# Mutating a nanobody against a bacterial septum formation initiator family protein

The target was a bacterial protein assigned to the septum formation initiator family; the sequence used may represent just one domain.

Target sequence: MTTPPFAPPTDAELAVVSAQLGREARGVVGIAARCVCGNPTVVATLPRLSDGSPFPTFYYLTHPAAAAAMSTLEADHVMPELALLLDDEDVAAAYLRAHQAYLADRAQFGDVPEIAGVSAGGMPTRVKCLHALAGHALAAGEGVNPIGDEALRRSRWSAERCECVEPGAALGR

The site combined loops with parts of helices and a strand, and offered hydrophobic, polar and charged side chains. The binder was a nanobody of 113 residues.

Starting nanobody: QVQLVESGGGLVQPGRSLRLSCAASGYILENFDTAWYRQAPGKQRELVASINFLGSINYADSVKGRFTISRDNGKNTVYLQMNSLKPEDTAVYYCNVWELDYWGQGTQVTVSS

Modelled complex:
């Protein structure tokens, strides 16, 4: 018997996610991380969407301020600096473990051969998308994804300092 | 079953423009990260521009302000608008879906007098 790691999202939570994305939320299986106000920052998504297409990004960063912060780091050429951290054997080993954990988490929601072995953000050896890596780090908690953790530290964005457009909206009030 | 079809290359004079297209079949580009790379003779392949699944865009310094990457989700196509072309931009341009590490055959861009 297998149960999902997430409670199903509420209608209020889905409405907030859709507003954050500027489009209807697709394939959300749960809220993987939250702002201090309760609003989603990361959702978990089905690895095969309803139209049958594969979707490799399991931990989807939805919070507009967090996404903007990751975009700023990418525009400032921070990704090559973060990639150099992988020259440290301990960091590289942790990043490999993060890749494996990501695959294991996503596999609970379906086996999708088209993306087998493909996690997110360039894991296990490259840094290609900070939004994906930050999404994993927020969902899994500090100490799991070393590159996502470092991106979040450098960004100065934090879920503990609410920057939501409508704080607390996911609570249905 | 993945197919990435690059098009729009050609021979142009310096200062002119070209628009490259990358059309995908078998996959929805909106769900993935897509990039344009280029490789000049005798050089290593280099990243030119990328657009991730969230729509976040990055450019190589050598093309900033001249090239624009975009994605049309309705046509399942990623574009590279190349303005103010220079002889240094001469290369084979490749479209790549990062997650799948698939490379097409490329499209030649030649900028010369």

Every structure and every outcome described here was computed, not measured. Residues are numbered sequentially along each chain, without an antibody numbering scheme. All mutations were in the binder, and each mutant was made from and compared with the template, the best design up to that point.

## F32Y, L54Y and E99D

Combining F32Y, L54Y and E99D gave a predicted loss, and the template was kept. The binder adopted a different pose. In CDR1, F32 had lain against target P54, P56 and I115, whereas Y32 hydrogen-bonded to the P54 backbone. In CDR2, Y54 left target H131 and reached L21, R23, A25 and R26, while CDR3's D99 traded target V118 for P56 and T57. The new contacts apparently did not repay those surrendered.

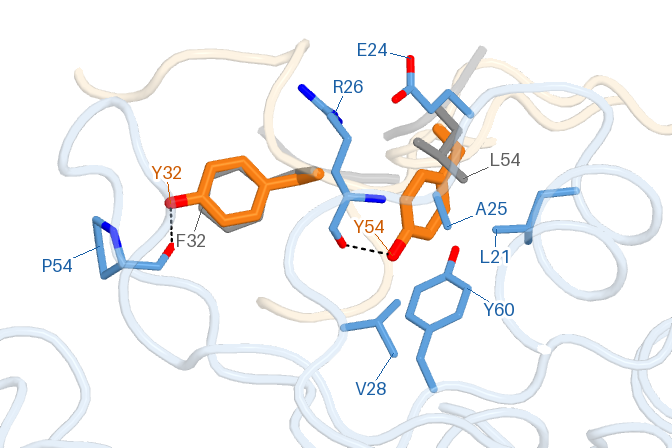
L54Y and F32Y near target L21, R26, P54 and Y60, with the old binder laid onto the new pose, old side chains gray, new ones orange and target residues blue. These views use one predicted model apiece and draw its polar contacts as dashes; only those that persist from model to model count as bonds in the text.

## F32Y and Y59Q

With F32Y and Y59Q, the modelled interaction got much weaker. The mutant could not be placed reliably. Binder Y59 had only grazed target H77, while F32 had occupied a nonpolar patch where an added hydroxyl may be unwelcome. An effect of Y59Q on the nanobody's own structure was also possible.

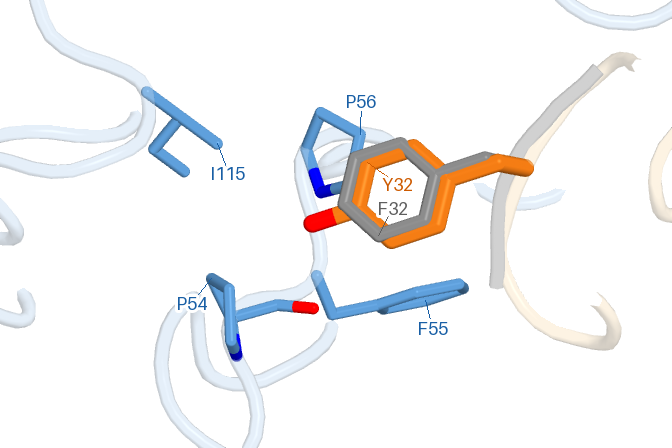
F32Y beside target P54, F55, P56 and I115, with the mutant laid onto the template's pose.

## D33V, N52D and W98D

The mutant carrying D33V, N52D and W98D showed a predicted loss. Binder V33 settled against target C129, and D98 formed a salt bridge with target K128, which the tryptophan had lain against. Binder D52 kept its hydrogen bond to target H131 but brought a negative charge close to E74. That repulsion, or removal of the large indole ring, may have outweighed the salt bridge.

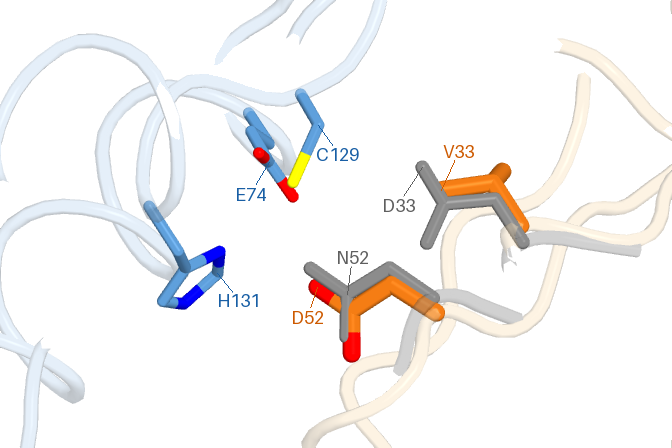
N52D and D33V near target E74, C129 and H131.

## F32Q and S56G

F32Q with S56G produced a large predicted loss. No dependable pose emerged. Glutamine put a polar amide where the ring had met the target's prolines and I115, and glycine removed the CDR2 hydroxyl that had hydrogen-bonded to target S71 and E74. Either could have been costly.

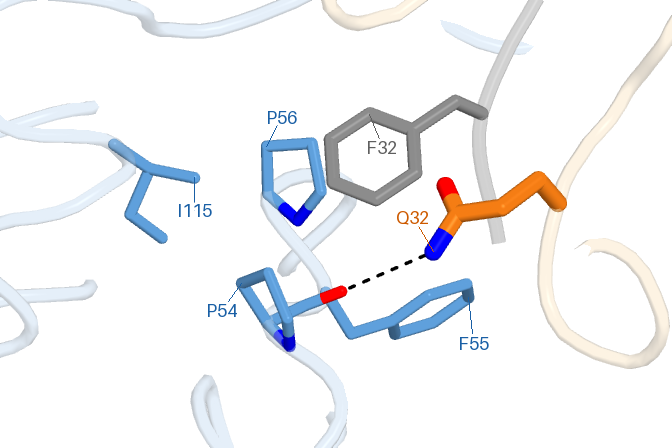
F32Q with target P54, F55, P56 and I115.

## E30Q and N31D

E30Q and N31D made the modelled interaction stronger, and this mutant became the template. The pose shifted. Binder N31 had hydrogen-bonded to target S53 and the P54 backbone; D31 instead formed salt bridges with R23 and R26, stayed against F55, and bonded through its backbone to Y60. Position 30, previously at the fringe, now rested against target R23 with a backbone hydrogen bond. A carboxylate meeting the arginines was the likeliest explanation, though neither mutation was tested alone.

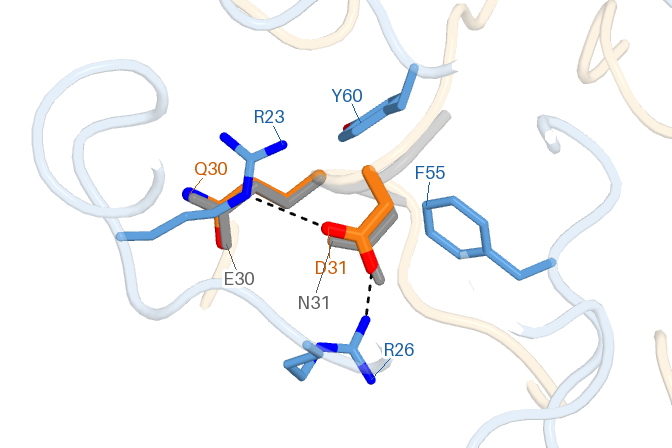
N31D and E30Q with target R23, R26, F55 and Y60, the old binder laid onto the new pose.

## I28T, Q30E and N52S

I28T, Q30E and N52S together brought a predicted gain and were adopted. The contacts did not explain it. Binder residue 28 remained marginal to target R26, and the restored E30 met R23 as glutamine had. Binder S52 actually gave up the asparagine's hydrogen bonds to target S71 and H131. An extra negative charge near the arginines may have helped.

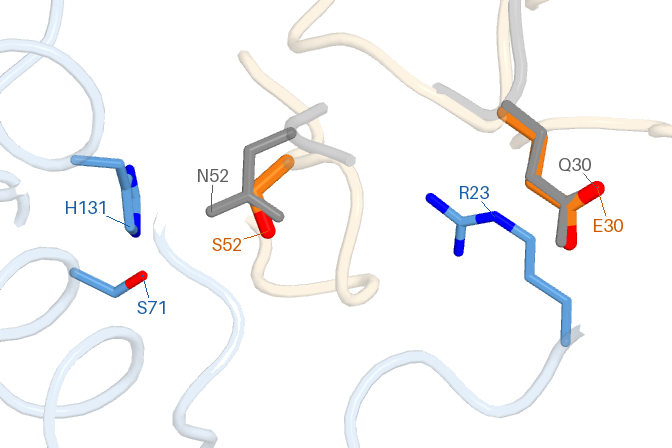
N52S and Q30E with target R23, S71 and H131.

## T28A, D31S and D101E

After T28A, D31S and D101E, the modelled interaction was far weaker. The placement became uncertain. Binder T28 had contributed little contact, but D31 had formed salt bridges with target R23 and R26, and CDR3's D101 with R126 and K128. Serine cannot supply that charge, and glutamate holds it farther out, so both charged anchors may have been disturbed.

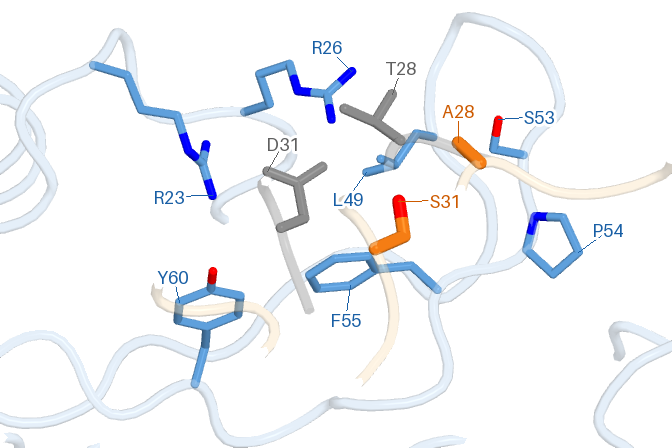
D31S and T28A near target R23, R26, F55 and Y60.

## E30D and W98R

A large predicted loss followed E30D and W98R. This mutant had no trustworthy pose. Binder W98 had rested against target K128 and C129, so arginine would replace a broad ring with a positive charge beside a lysine. Shortening binder residue 30 might also have reduced its contact with target R23.

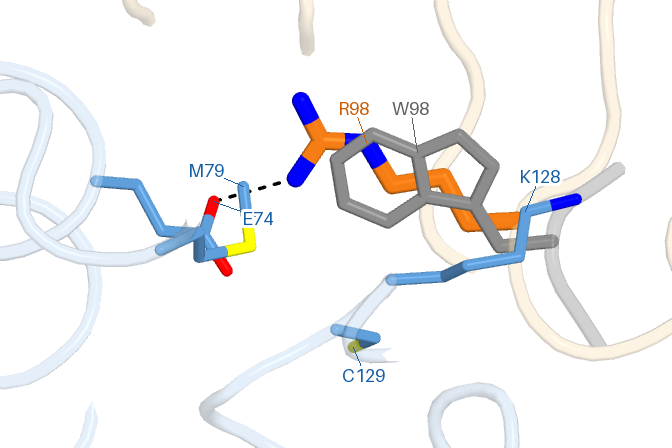
W98R among target E74, M79, K128 and C129.

## Y27M, N96D and E99D

The combination of Y27M, N96D and E99D yielded a predicted gain and became the template. Binder position 27 stayed peripheral. In CDR3, D96 turned a hydrogen bond with target K128 into a salt bridge, and D99 hydrogen-bonded to target T57, which the longer glutamate had only skimmed. Both were plausible contributors. E99D had also appeared in the first mutant's loss, so its value may depend on the pose and accompanying mutations.

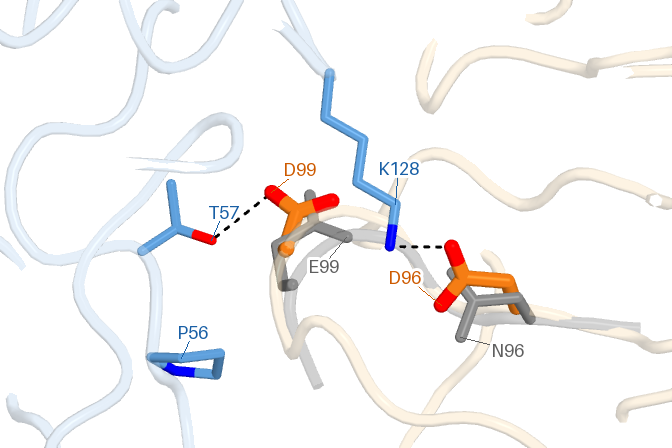
E99D and N96D with target P56, T57 and K128.

## D33Q and F53I

D33Q and F53I left the modelled interaction much weaker. Position 33 looked improved: glutamine replaced a like-charge approach to target E74 with a hydrogen bond, while keeping C129 and H131. However, binder F53 in CDR2 had nestled among target L21, Y60, L61 and H131, with a backbone hydrogen bond to R23, and isoleucine retained only Y60. Losing the ring was the more likely cause.

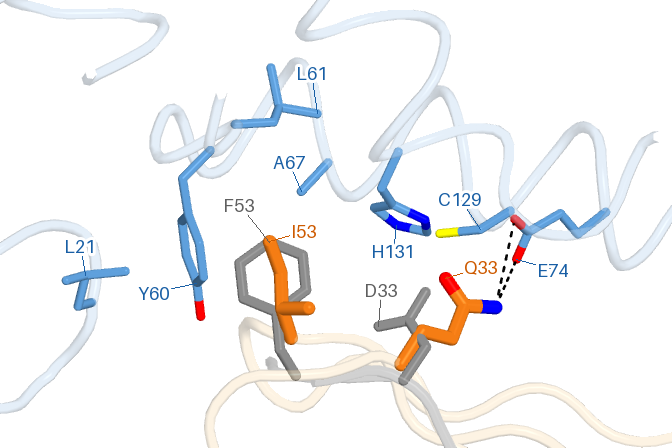
F53I and D33Q with target L21, Y60, L61, E74, C129 and H131.

## G26E, F32L and D33S

For G26E, F32L and D33S, the result was a large predicted loss. Binder E26 brought its charge near target E114, and S33 lost the hydrogen bond to H131 and most contact with C129. Binder L32 still met target F55 and P56, as phenylalanine had. Repulsion and the undersized serine were both reasonable suspects, without clearing the leucine.

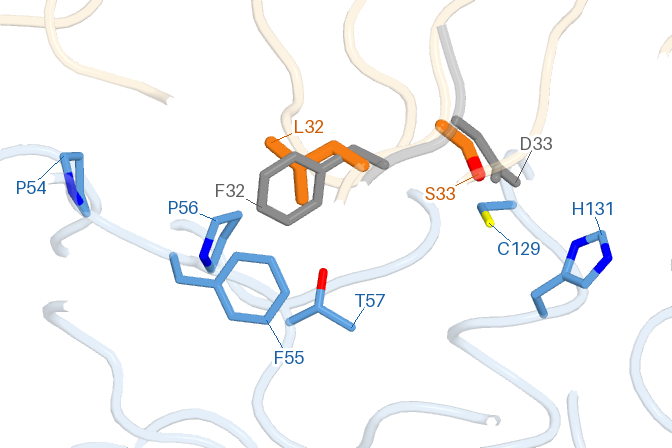
F32L and D33S near target F55, P56, C129 and H131.

## M27Y, F32Y and D99W

The modelled interaction weakened sharply with M27Y, F32Y and D99W. No pose was predicted with confidence. Tryptophan put a bulky ring where binder D99 had hydrogen-bonded to target T57, and Y32 again added a hydroxyl near the target's nonpolar loop residues. M27Y merely restored a starting residue at the periphery, making it a less obvious cause.

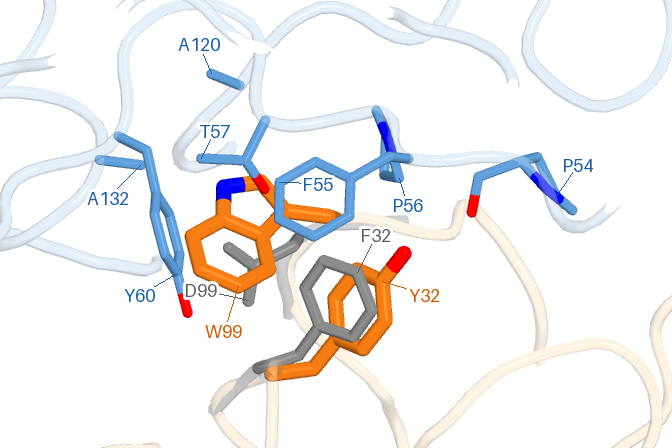
D99W and F32Y near target F55, P56 and T57, with the mutant laid onto the template's pose.

## S56D and D96S

Introducing S56D and D96S led to a predicted loss. Binder D56 preserved the hydrogen bond to target S71 and sat more closely against it, but S96 scarcely reached target K128. The missing salt bridge offered the simplest explanation, consistent with the earlier gain that included N96D.

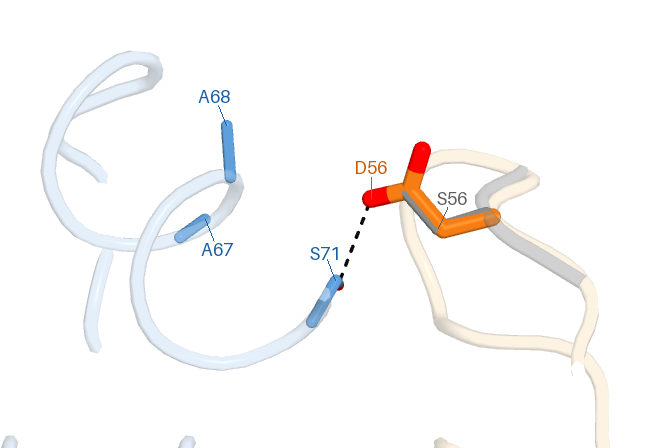
S56D beside target A67, A68 and S71.

## F32L, F53L and S56R

F32L, F53L and S56R caused a large predicted loss. Binder L32 held target F55 but not P56, and L53, like isoleucine before it, kept only Y60. Binder R56 exchanged target S71 for A68 and the P64 backbone, and E30 lost its backbone bond to target R23. The repeated pattern at position 53 suggested that an aliphatic side chain could not span the surface the ring covered.

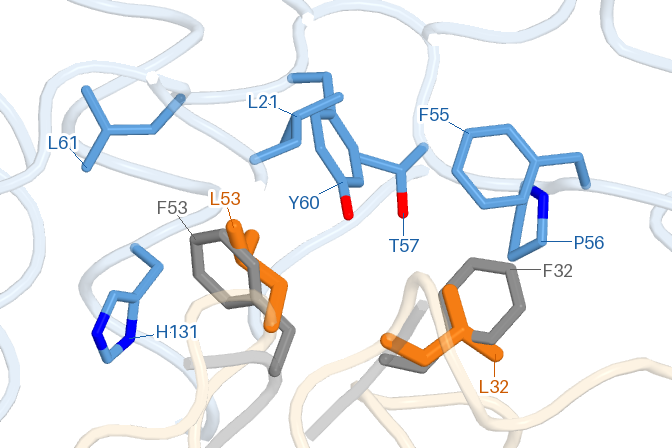
F53L and F32L with target L21, F55, P56, Y60, L61 and H131.

## F32G, Y59D and L100H

With F32G, Y59D and L100H, the modelled interaction became far weaker. The binder's position was left unresolved. Binder F32 and CDR3's L100 had both leaned on target P56; glycine removed one side chain and histidine made the other more polar, probably stripping that proline of hydrophobic cover. Y59D lay at the interface's edge, and its share was unclear.

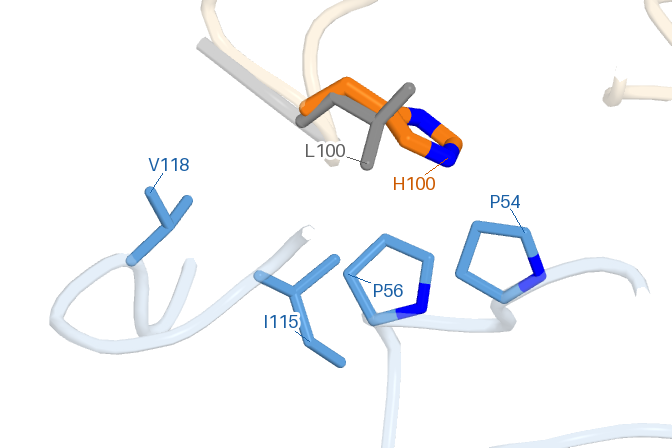
L100H near target P54, P56, I115 and V118, with the mutant laid onto the template's pose.

## The resulting design

The best design overall was the template established by Y27M, N96D and E99D. It also retained I28T, N31D and N52S, while position 30 had returned to glutamate. Its interface was confidently modelled and represented a large predicted gain over the start.

Final nanobody: QVQLVESGGGLVQPGRSLRLSCAASGMTLEDFDTAWYRQAPGKQRELVASISFLGSINYADSVKGRFTISRDNGKNTVYLQMNSLKPEDTAVYYCDVWDLDYWGQGTQVTVSS

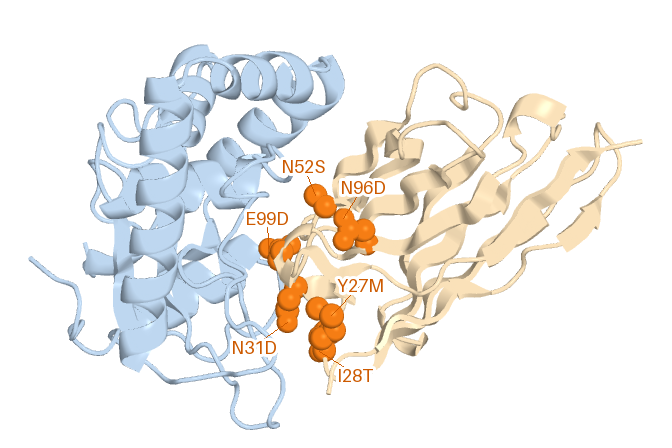
The whole final complex, with the target pale blue, the binder pale orange and side chains that differ from the start as orange spheres.

## What this target wants from a binder

The predictions favored acidic side chains facing two basic patches: binder D31 at target R23 and R26, and binder D96 and D101 at K128, with D101 also reaching R126. Between them, they favored binder F53 against target L21, Y60, L61 and H131, binder F32 and L100 over P56, and binder W98 beside E74, K128 and C129. Short polar residues completed the interface, with binder D33 bonding to target H131, S56 to S71 and D99 to T57.

The predictions disfavored mutants that removed those salt bridges or replaced F32, F53 or W98, even conservatively. New acids near target E74 or E114 and arginine beside K128 also accompanied losses, although the existing binder D33 was tolerated near E74. Because mutations always came in groups, these preferences remain inferences about individual positions.